Editing a helical minibinder against a NUDIX domain protein

The site on this NUDIX domain-containing protein from Candidatus Jorgensenbacteria poses a problem of mixed chemistry. An exposed phenylalanine lies among acidic and basic side chains, flanked by polar loops, so a binder must cover a nonpolar patch while accommodating charges of both signs.

Target sequence: MKQFTAVRSVIFHRDKILIIRESMRYAGGTQKGKYDFPGGKIEPGEQYDDAVKREVFEETGLRVKVGKPFHVGEWRPEINGERIQIIGIFFECSLSGDSEVKLSSAHDAYKWIEPEEYKQHNITEETERAFKAYLLK

Starting binder, 74 residues: GVKETIKALRELADALLAVLAEFVERVIKELEERGDKEGVKKVREIAHKIEKAIRREAYEAIQRVEEEEERRKQ

Structure prediction before any mutation:
Amino acid sequence: MKQFTAVRSVIFHRDKILIIRESMRYAGGTQKGKYDFPGGKIEPGEQYDDAVKREVFEETGLRVKVGKPFHVGEWRPEINGERIQIIGIFFECSLSGDSEVKLSSAHDAYKWIEPEEYKQHNITEETERAFKAYLLK
Amino acid sequence: GVKETIKALRELADALLAVLAEFVERVIKELEERGDKEGVKKVREIAHKIEKAIRREAYEAIQRVEEEEERRKQ
């Protein structure tokens, strides 16, 4: 089973957190129509904080400062008939620029939400666990 | 200056993405009219890879501009 490390970015702006919804039309999607945090796989040789900044920019057009990690999750999606293991590291992030979100085609919606309201949104199971971890610390 | 260069890089990426989106929409519409669902899926996959490459190149170019500016201040 192939294993990857991914980063997920909990981006703060004016006491709200950004969540983005995976497009129903995204061919590579495993959680279509659900909200998650921006993020993706760390590339070989890439510093983890660079991966956070790069993935956030690629998916949202935002530029961020990378804060502390606060949660580790694990999930095992099936991609092209192959199950892979992903260890996800979740980071607190803050904007270092403009707050205008420009989603990639992999996502079709976004929201800035109050952290305590996370249950009101159709979020992935791992995103729910991360919100719980964030609110307890 | 550095801020103007970064703005230009973002604007270039945005323009390329807009052109890509328009072209992809036309191709998808034609494939859908023919009932070619597999073709639609493949075009969306390829288009997403191209989009990701455009955004990555913009990000890396911006990073290089910022790194050069930091080195010059030292």
């Amino acid at each position: 089973m192939k294993q990857f490390t991914a980063v997920r970015s909990v981006i703060f702006h004016r006491d709200k957190i950004l969540i983005i919804r995976e497009s129903m039309r995204y061919a590579g999607g495993t959680q279509k129509g659900k909200y998650d945090f921006p993020g993706g796989k760390i590339e070989p040789g890439e510093q983890y904080d660079d991966a956070v900044k790069r993935e956030v920019f690629e998916e949202t057009g935002l530029r961020v400062k990378v804060g502390k990690p606060f949660h580790v999750g694990e999930w095992r999606p099936e991609i092209n008939g192959e199950r892979i293991q992903i260890i996800g590291i979740f980071f607190e992030c803050s904007l270092s620029g403009d707050s205008e979100v420009k989603l990639s085609s992999a996502h079709d919606a976004y929201k800035w939400i109050e952290p305590e309201e996370y249950k009101q949104h159709n979020i992935t199971e791992e995103t729910e666990r991360a919100f719980k971890a964030y609110l307890l610390k | 200056g550095v801020k103007e260069t970064i703005k230009a890089l973002r604007e270039l990426a945005d323009a390329l993405l807009a052109v890509l989106a328009e072209f992809v929409e036309r191709v998808i519409k034609e494939l859908e009219e023919r009932g070619d669902k597999e073709g639609v899926k493949k075009v969306r996959e390829i288009a997403h890879k191209i989009e990701k490459a455009i955004r990555r190149e913009a990000y890396e170019a911006i990073q290089r501009v910022e790194e050069e500016e930091e080195r010059r201040k030292q």

All structures and outcomes here are computed predictions, and none has been confirmed by experiment. Each trial edits the template, meaning the best design so far, and is judged against it.

Trial 1. I62E puts a carboxylate on the binder's second helix, where Ile62 rests against target Phe57. On a quick pass, it seems to hurt predicted binding. No reliable pose emerges, so the new contacts are unknown, but a charged group is probably a poor cover for an aromatic ring.

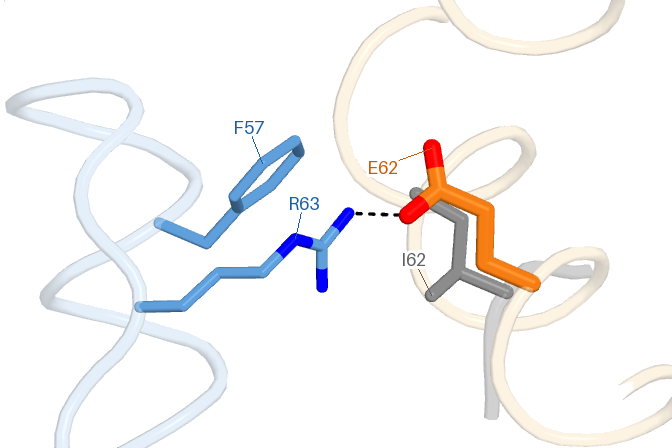
I62E beside target Phe57 and Arg63, with the old side chain gray, the new one orange and target residues blue. These views use one predicted model apiece and draw its polar contacts as dashes; the description keeps to bonds found in a majority of the models.

Trial 2. R56E reverses the charge of binder Arg56, a second-helix residue that forms salt bridges with target Glu43 and Glu58 near target Arg54. With this edit, the binder ends up binding worse in the prediction. Its placement becomes uncertain, plausibly because an acid now faces acids.

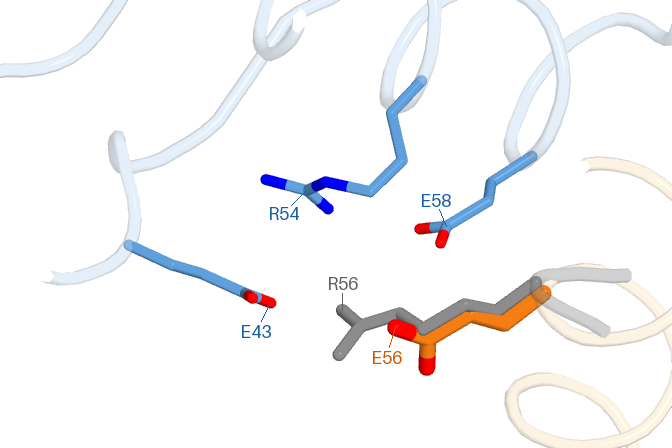
R56E with target Glu43, Arg54 and Glu58.

Trial 3. D14N neutralizes binder Asp14, on the first helix, which pairs with target Lys102. The comment on this edit is that it seems to weaken predicted binding. The complex has no dependable pose. Asparagine is about the size of aspartate, which points to the missing charge as the cause.

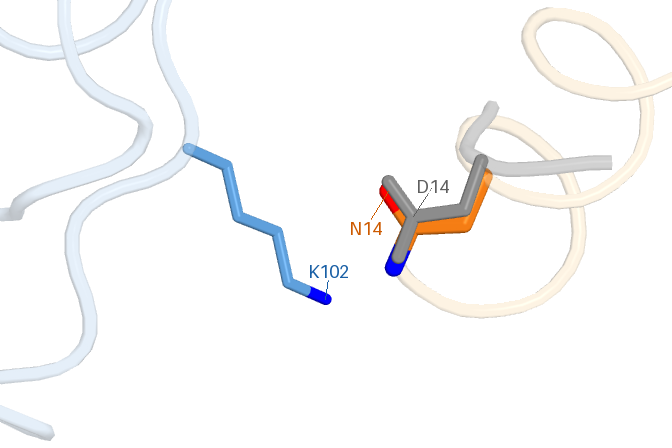
D14N with target Lys102.

Trial 4. E45R reverses the charge of binder Glu45, which grazes target Ala27 from the second helix. At first pass, it looks neutral for predicted binding. Arginine lies more fully against that alanine, but a methyl group presumably offers little to either charge.

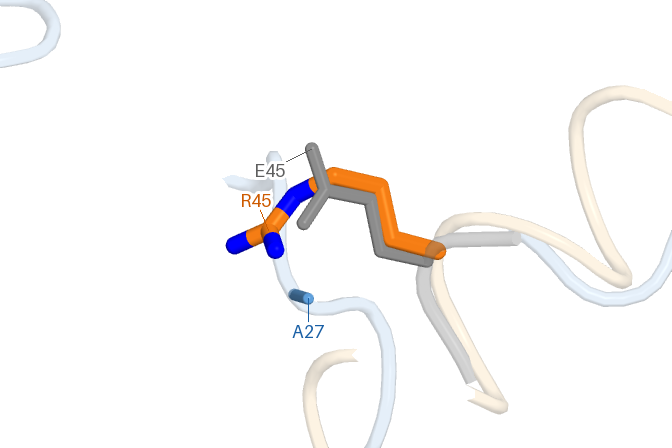
E45R with target Ala27.

Trial 5. H48V replaces binder His48, on the second helix, which contacts target Tyr26 and Ala106 and hydrogen-bonds to target Ser105. The binder is predicted to bind about as well as before. Valine touches the same residues without the hydrogen bond, and binder Arg55 settles against target Lys102. Packing may be all this position needs.

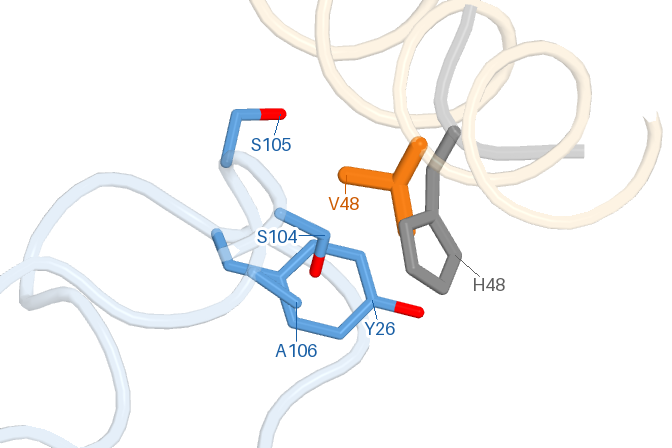
H48V with target Tyr26, Ser104, Ser105 and Ala106.

Trial 6. R55T shortens binder Arg55, on the second helix, which lies against target Glu58 and hydrogen-bonds to the backbone of target Glu58, Lys102 and Leu103. The edit seems not to matter for predicted binding. Threonine keeps only the packing on Glu58, so those bonds may barely repay the cost of ordering and desolvating an arginine.

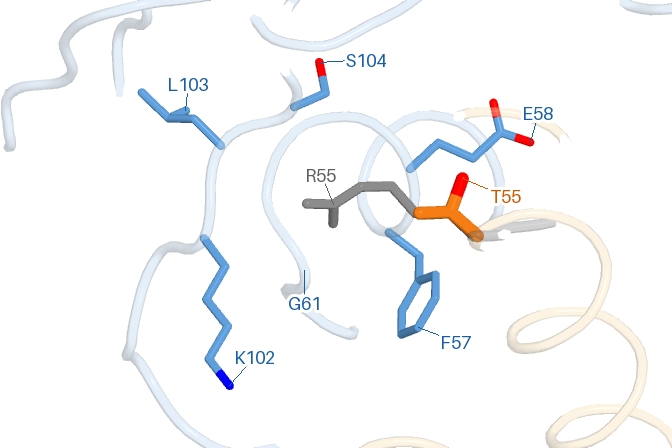
R55T with target Phe57, Glu58, Gly61 and Lys102 through Ser104.

Trial 7. R56Y sets an aromatic ring in place of binder Arg56, the partner of target Glu43 and Glu58. A quick look suggests that it hurts predicted binding. No trustworthy pose results. Tyrosine is uncharged, so losing the cation appears costly even without added repulsion.

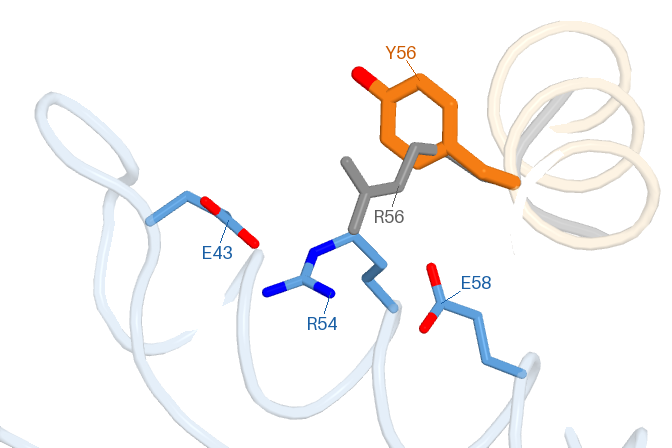
R56Y with target Glu43, Arg54 and Glu58.

Trial 8. R10I replaces binder Arg10, on the first helix, which hydrogen-bonds to the backbone of target Gly61 and sits near target Lys102. The binder ends up binding far better in the prediction, and this design becomes the template. Isoleucine only brushes Lys102. The gain probably comes from removing a positive charge beside that lysine, which outweighs the lost hydrogen bond.

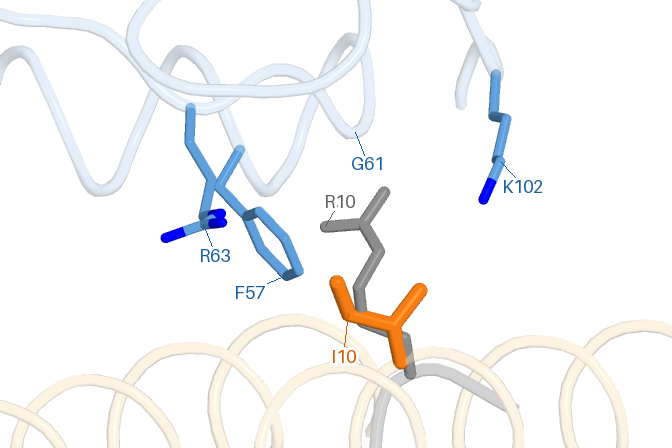
R10I with target Phe57, Gly61, Arg63 and Lys102.

Trial 9. Y59F removes the hydroxyl from binder Tyr59, whose ring lies on target Lys53, Arg54 and Phe57 from the second helix. The edit seems to help predicted binding and joins R10I in the template. Phenylalanine keeps those contacts, and binder Gln63 gains a hydrogen bond to target Asp50. That bond may contribute, as may shedding a hydroxyl with no evident partner.

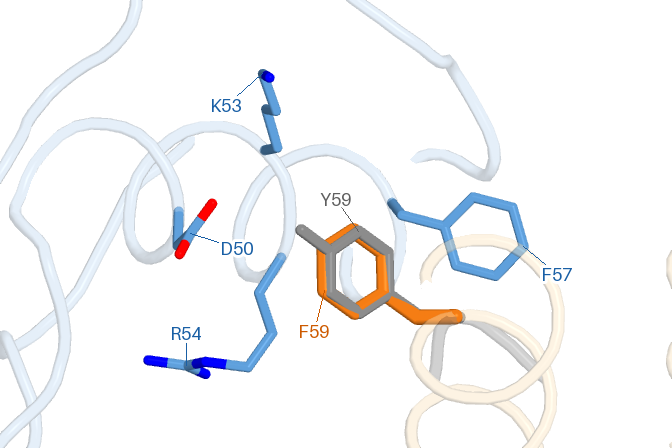
Y59F with target Asp50, Lys53, Arg54 and Phe57.

Trial 10. K73R swaps cations at the end of the second helix, where binder Lys73 has no steady target contact. On a quick pass, predicted binding is unchanged. Arginine also stays clear of the target, which likely explains the indifference.

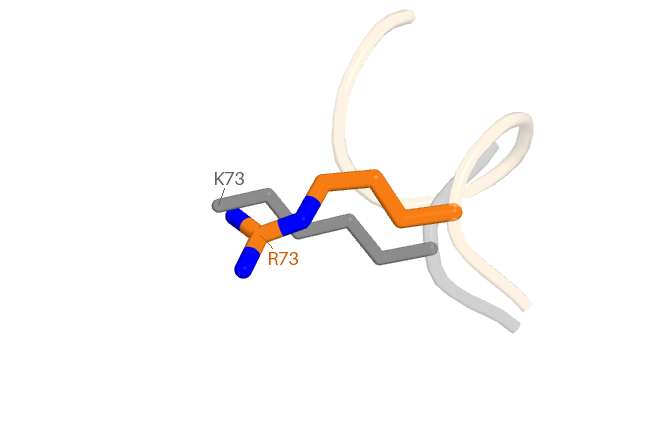
K73R, with no target residue close enough to draw.

Trial 11. E11A trims binder Glu11, a first-helix residue with no lasting target contact. Modelled binding ends up about where it was. Alanine makes no contact either, suggesting that this acid is dispensable.

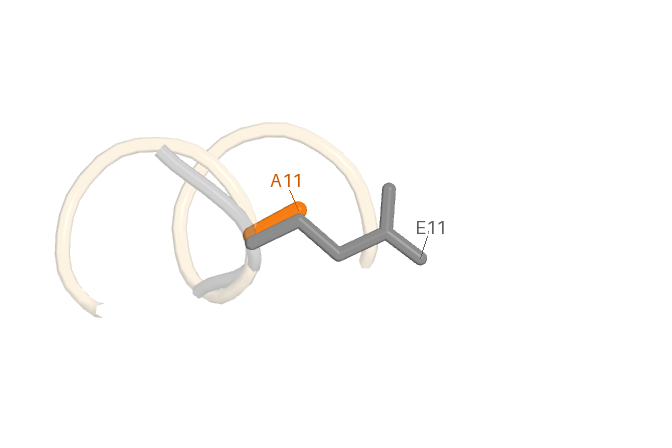
E11A, with no target residue in drawing range.

Trial 12. L16K puts a charge in place of binder Leu16, on the first helix and without steady target contact. The edit appears to help predicted binding and is carried into the template. Lysine does not engage the target either. Elsewhere, binder Ile62 gains contact with target Arg63, while binder Lys52 leaves target Glu58. These small changes do not clearly explain the gain.

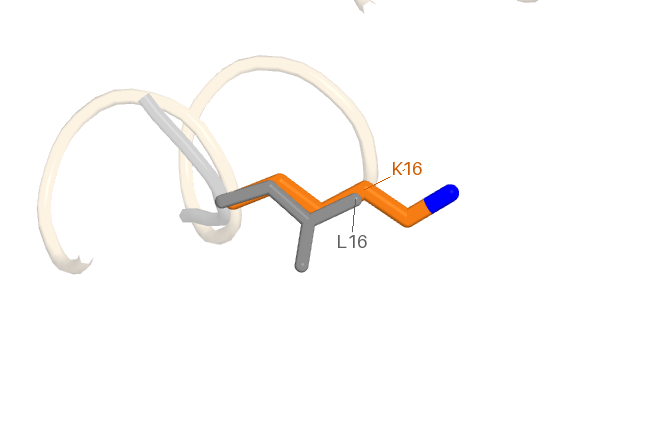
L16K, with no target residue near enough to show.

Trial 13. E51D shortens binder Glu51, on the second helix, which contacts target Ser104 and Ser105 and hydrogen-bonds to the latter's side chain and backbone. At first pass, it seems neutral for predicted binding. Aspartate touches only Ser104. Binder Arg55 loses its backbone bond to target Glu58, but new packing by binder Lys52, Arg55 and Arg56 may compensate.

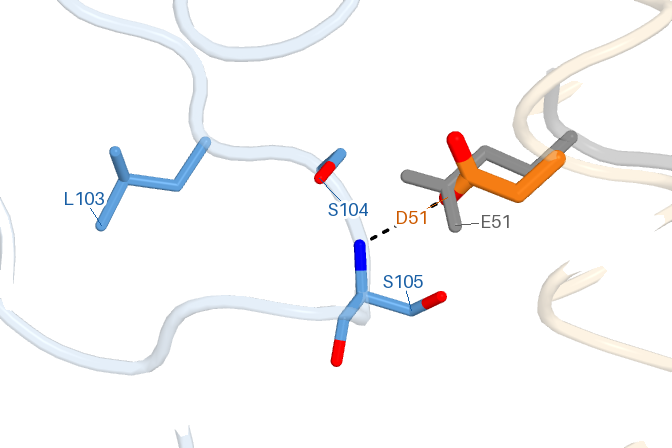
E51D with target Leu103, Ser104 and Ser105.

Trial 14. I6E introduces an acid at binder Ile6, which lightly touches target Arg63 from the first helix. The binder ends up with weaker predicted binding. Glutamate does form a salt bridge with that arginine, while binder Ile62 loses contact with it. The pair may not repay the loss of a nonpolar side chain, particularly as binder Glu66 already offers the arginine a partner.

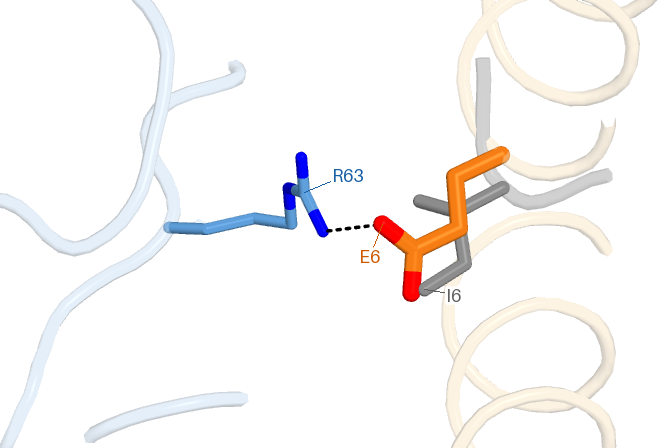
I6E with target Arg63.

Trial 15. A13M lengthens binder Ala13, which has no steady target contact from the first helix. The edit seems to make no difference to predicted binding. Methionine reaches target Phe57, but binder Asp14 stops packing on target Lys102, and binder Ile62 on target Arg63. Gains and losses may cancel.

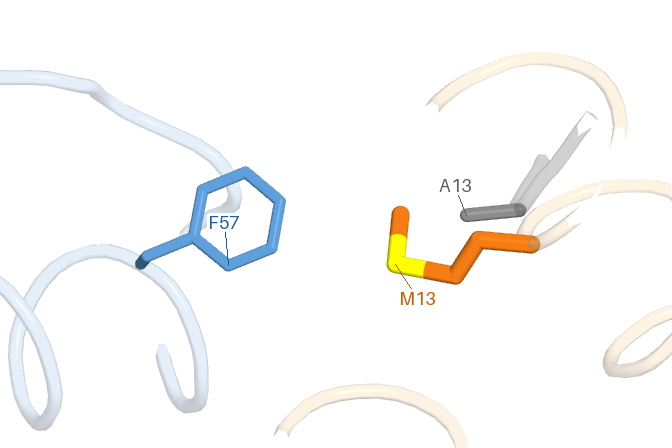
A13M with target Phe57.

Trial 16. D14H replaces binder Asp14, which now both packs against target Lys102 and forms a salt bridge with it. A quick pass suggests harm to predicted binding. Histidine keeps the packing and hydrogen-bonds to the lysine. As with asparagine, a largely neutral polar group seems unable to stand in for the negative charge.

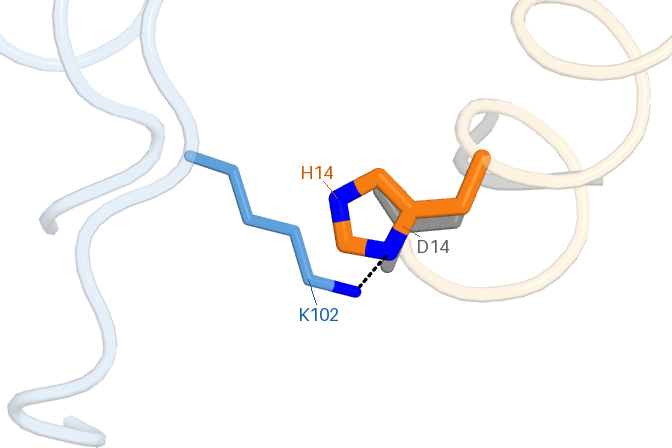
D14H with target Lys102.

Trial 17. V27K adds a charge at binder Val27, a first-helix residue without steady target contact. The binder is expected to bind about as well as before. Lysine also stays off the target. The contact between binder Ile62 and target Arg63 lapses here too, so it probably counts for little.

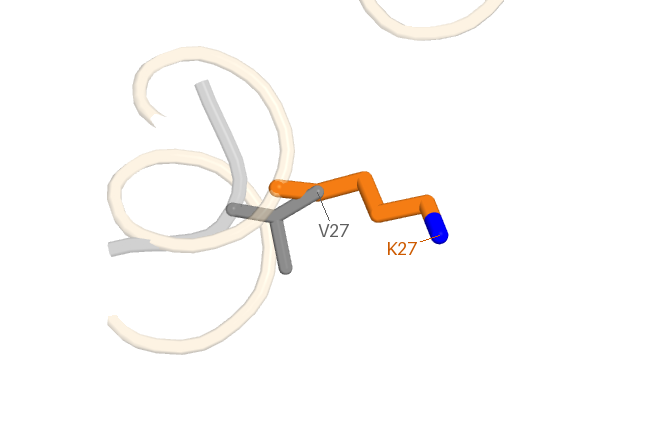
V27K, with no target residue close enough to draw.

Trial 18. R56K keeps the charge of binder Arg56, which bridges target Glu43 and Glu58 and now also lies against target Arg54. The edit seems to hurt predicted binding. Lysine retains Glu43 and Arg54 but not the salt bridge to Glu58, and binder Arg55 loses its bond to the Glu58 backbone. Arginine's broad guanidinium group probably spans these acids as a compact amine cannot.

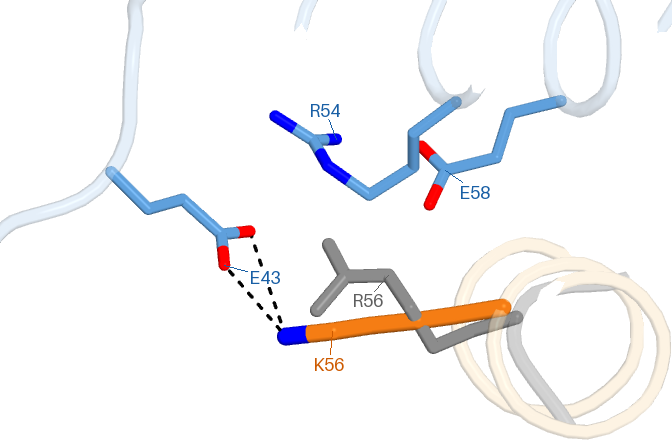
R56K with target Glu43, Arg54 and Glu58.

Trial 19. R56D places a short acid where binder Arg56 meets target Glu43, Arg54 and Glu58. At first pass, it lowers predicted binding sharply. Aspartate holds no steady contact, the binder shifts, and its His48 loses target Ala106. Lost salt bridges and repulsion from the target's glutamates likely act together.

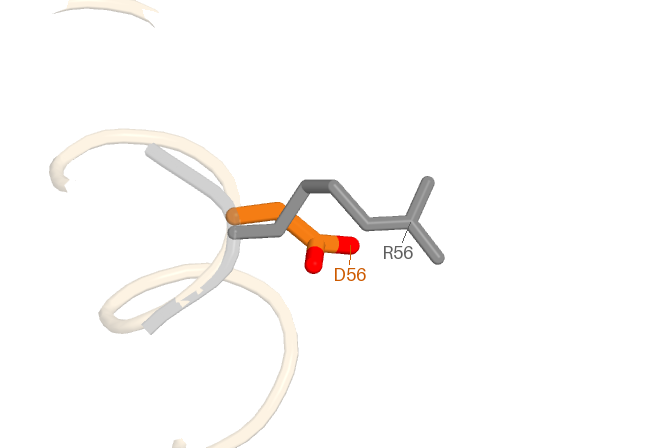
R56D with the old binder laid onto the new pose and no target residue close enough to draw.

The best design carries R10I, Y59F and L16K. It has a confidently modelled interface and is predicted to bind far better than the starting design.

Final binder: GVKETIKALIELADAKLAVLAEFVERVIKELEERGDKEGVKKVREIAHKIEKAIRREAFEAIQRVEEEEERRKQ

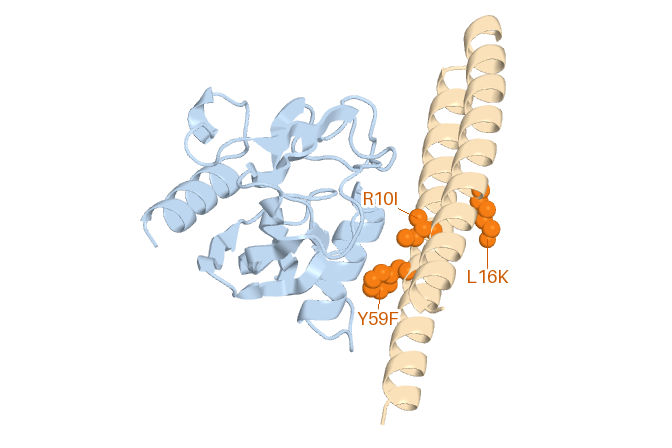
The final complex, with the target pale blue, the binder pale orange and side chains that differ from the start as orange spheres.

The predictions favor nonpolar cover for target Phe57, with well-matched charges around it. The cover comes from binder Ala58, Phe59 and Ile62, with phenylalanine preferred over tyrosine at 59. Binder position 56 needs arginine to span target Glu43 and Glu58, and even lysine falls short. Target Lys102 is best met by an acid at binder position 14 and an uncharged residue such as isoleucine at 10. Lysine at binder position 16 is also favored, for unclear reasons.

Binder positions 48, 51 and 55 tolerate losing hydrogen bonds when edited singly, and the contacts of binder Arg44, Ala58, Gln63 and Glu66 are not tested directly. The predictions argue against glutamate at binder positions 6 and 62, a neutral residue at 14, arginine at 10 and, most strongly, aspartate at 56.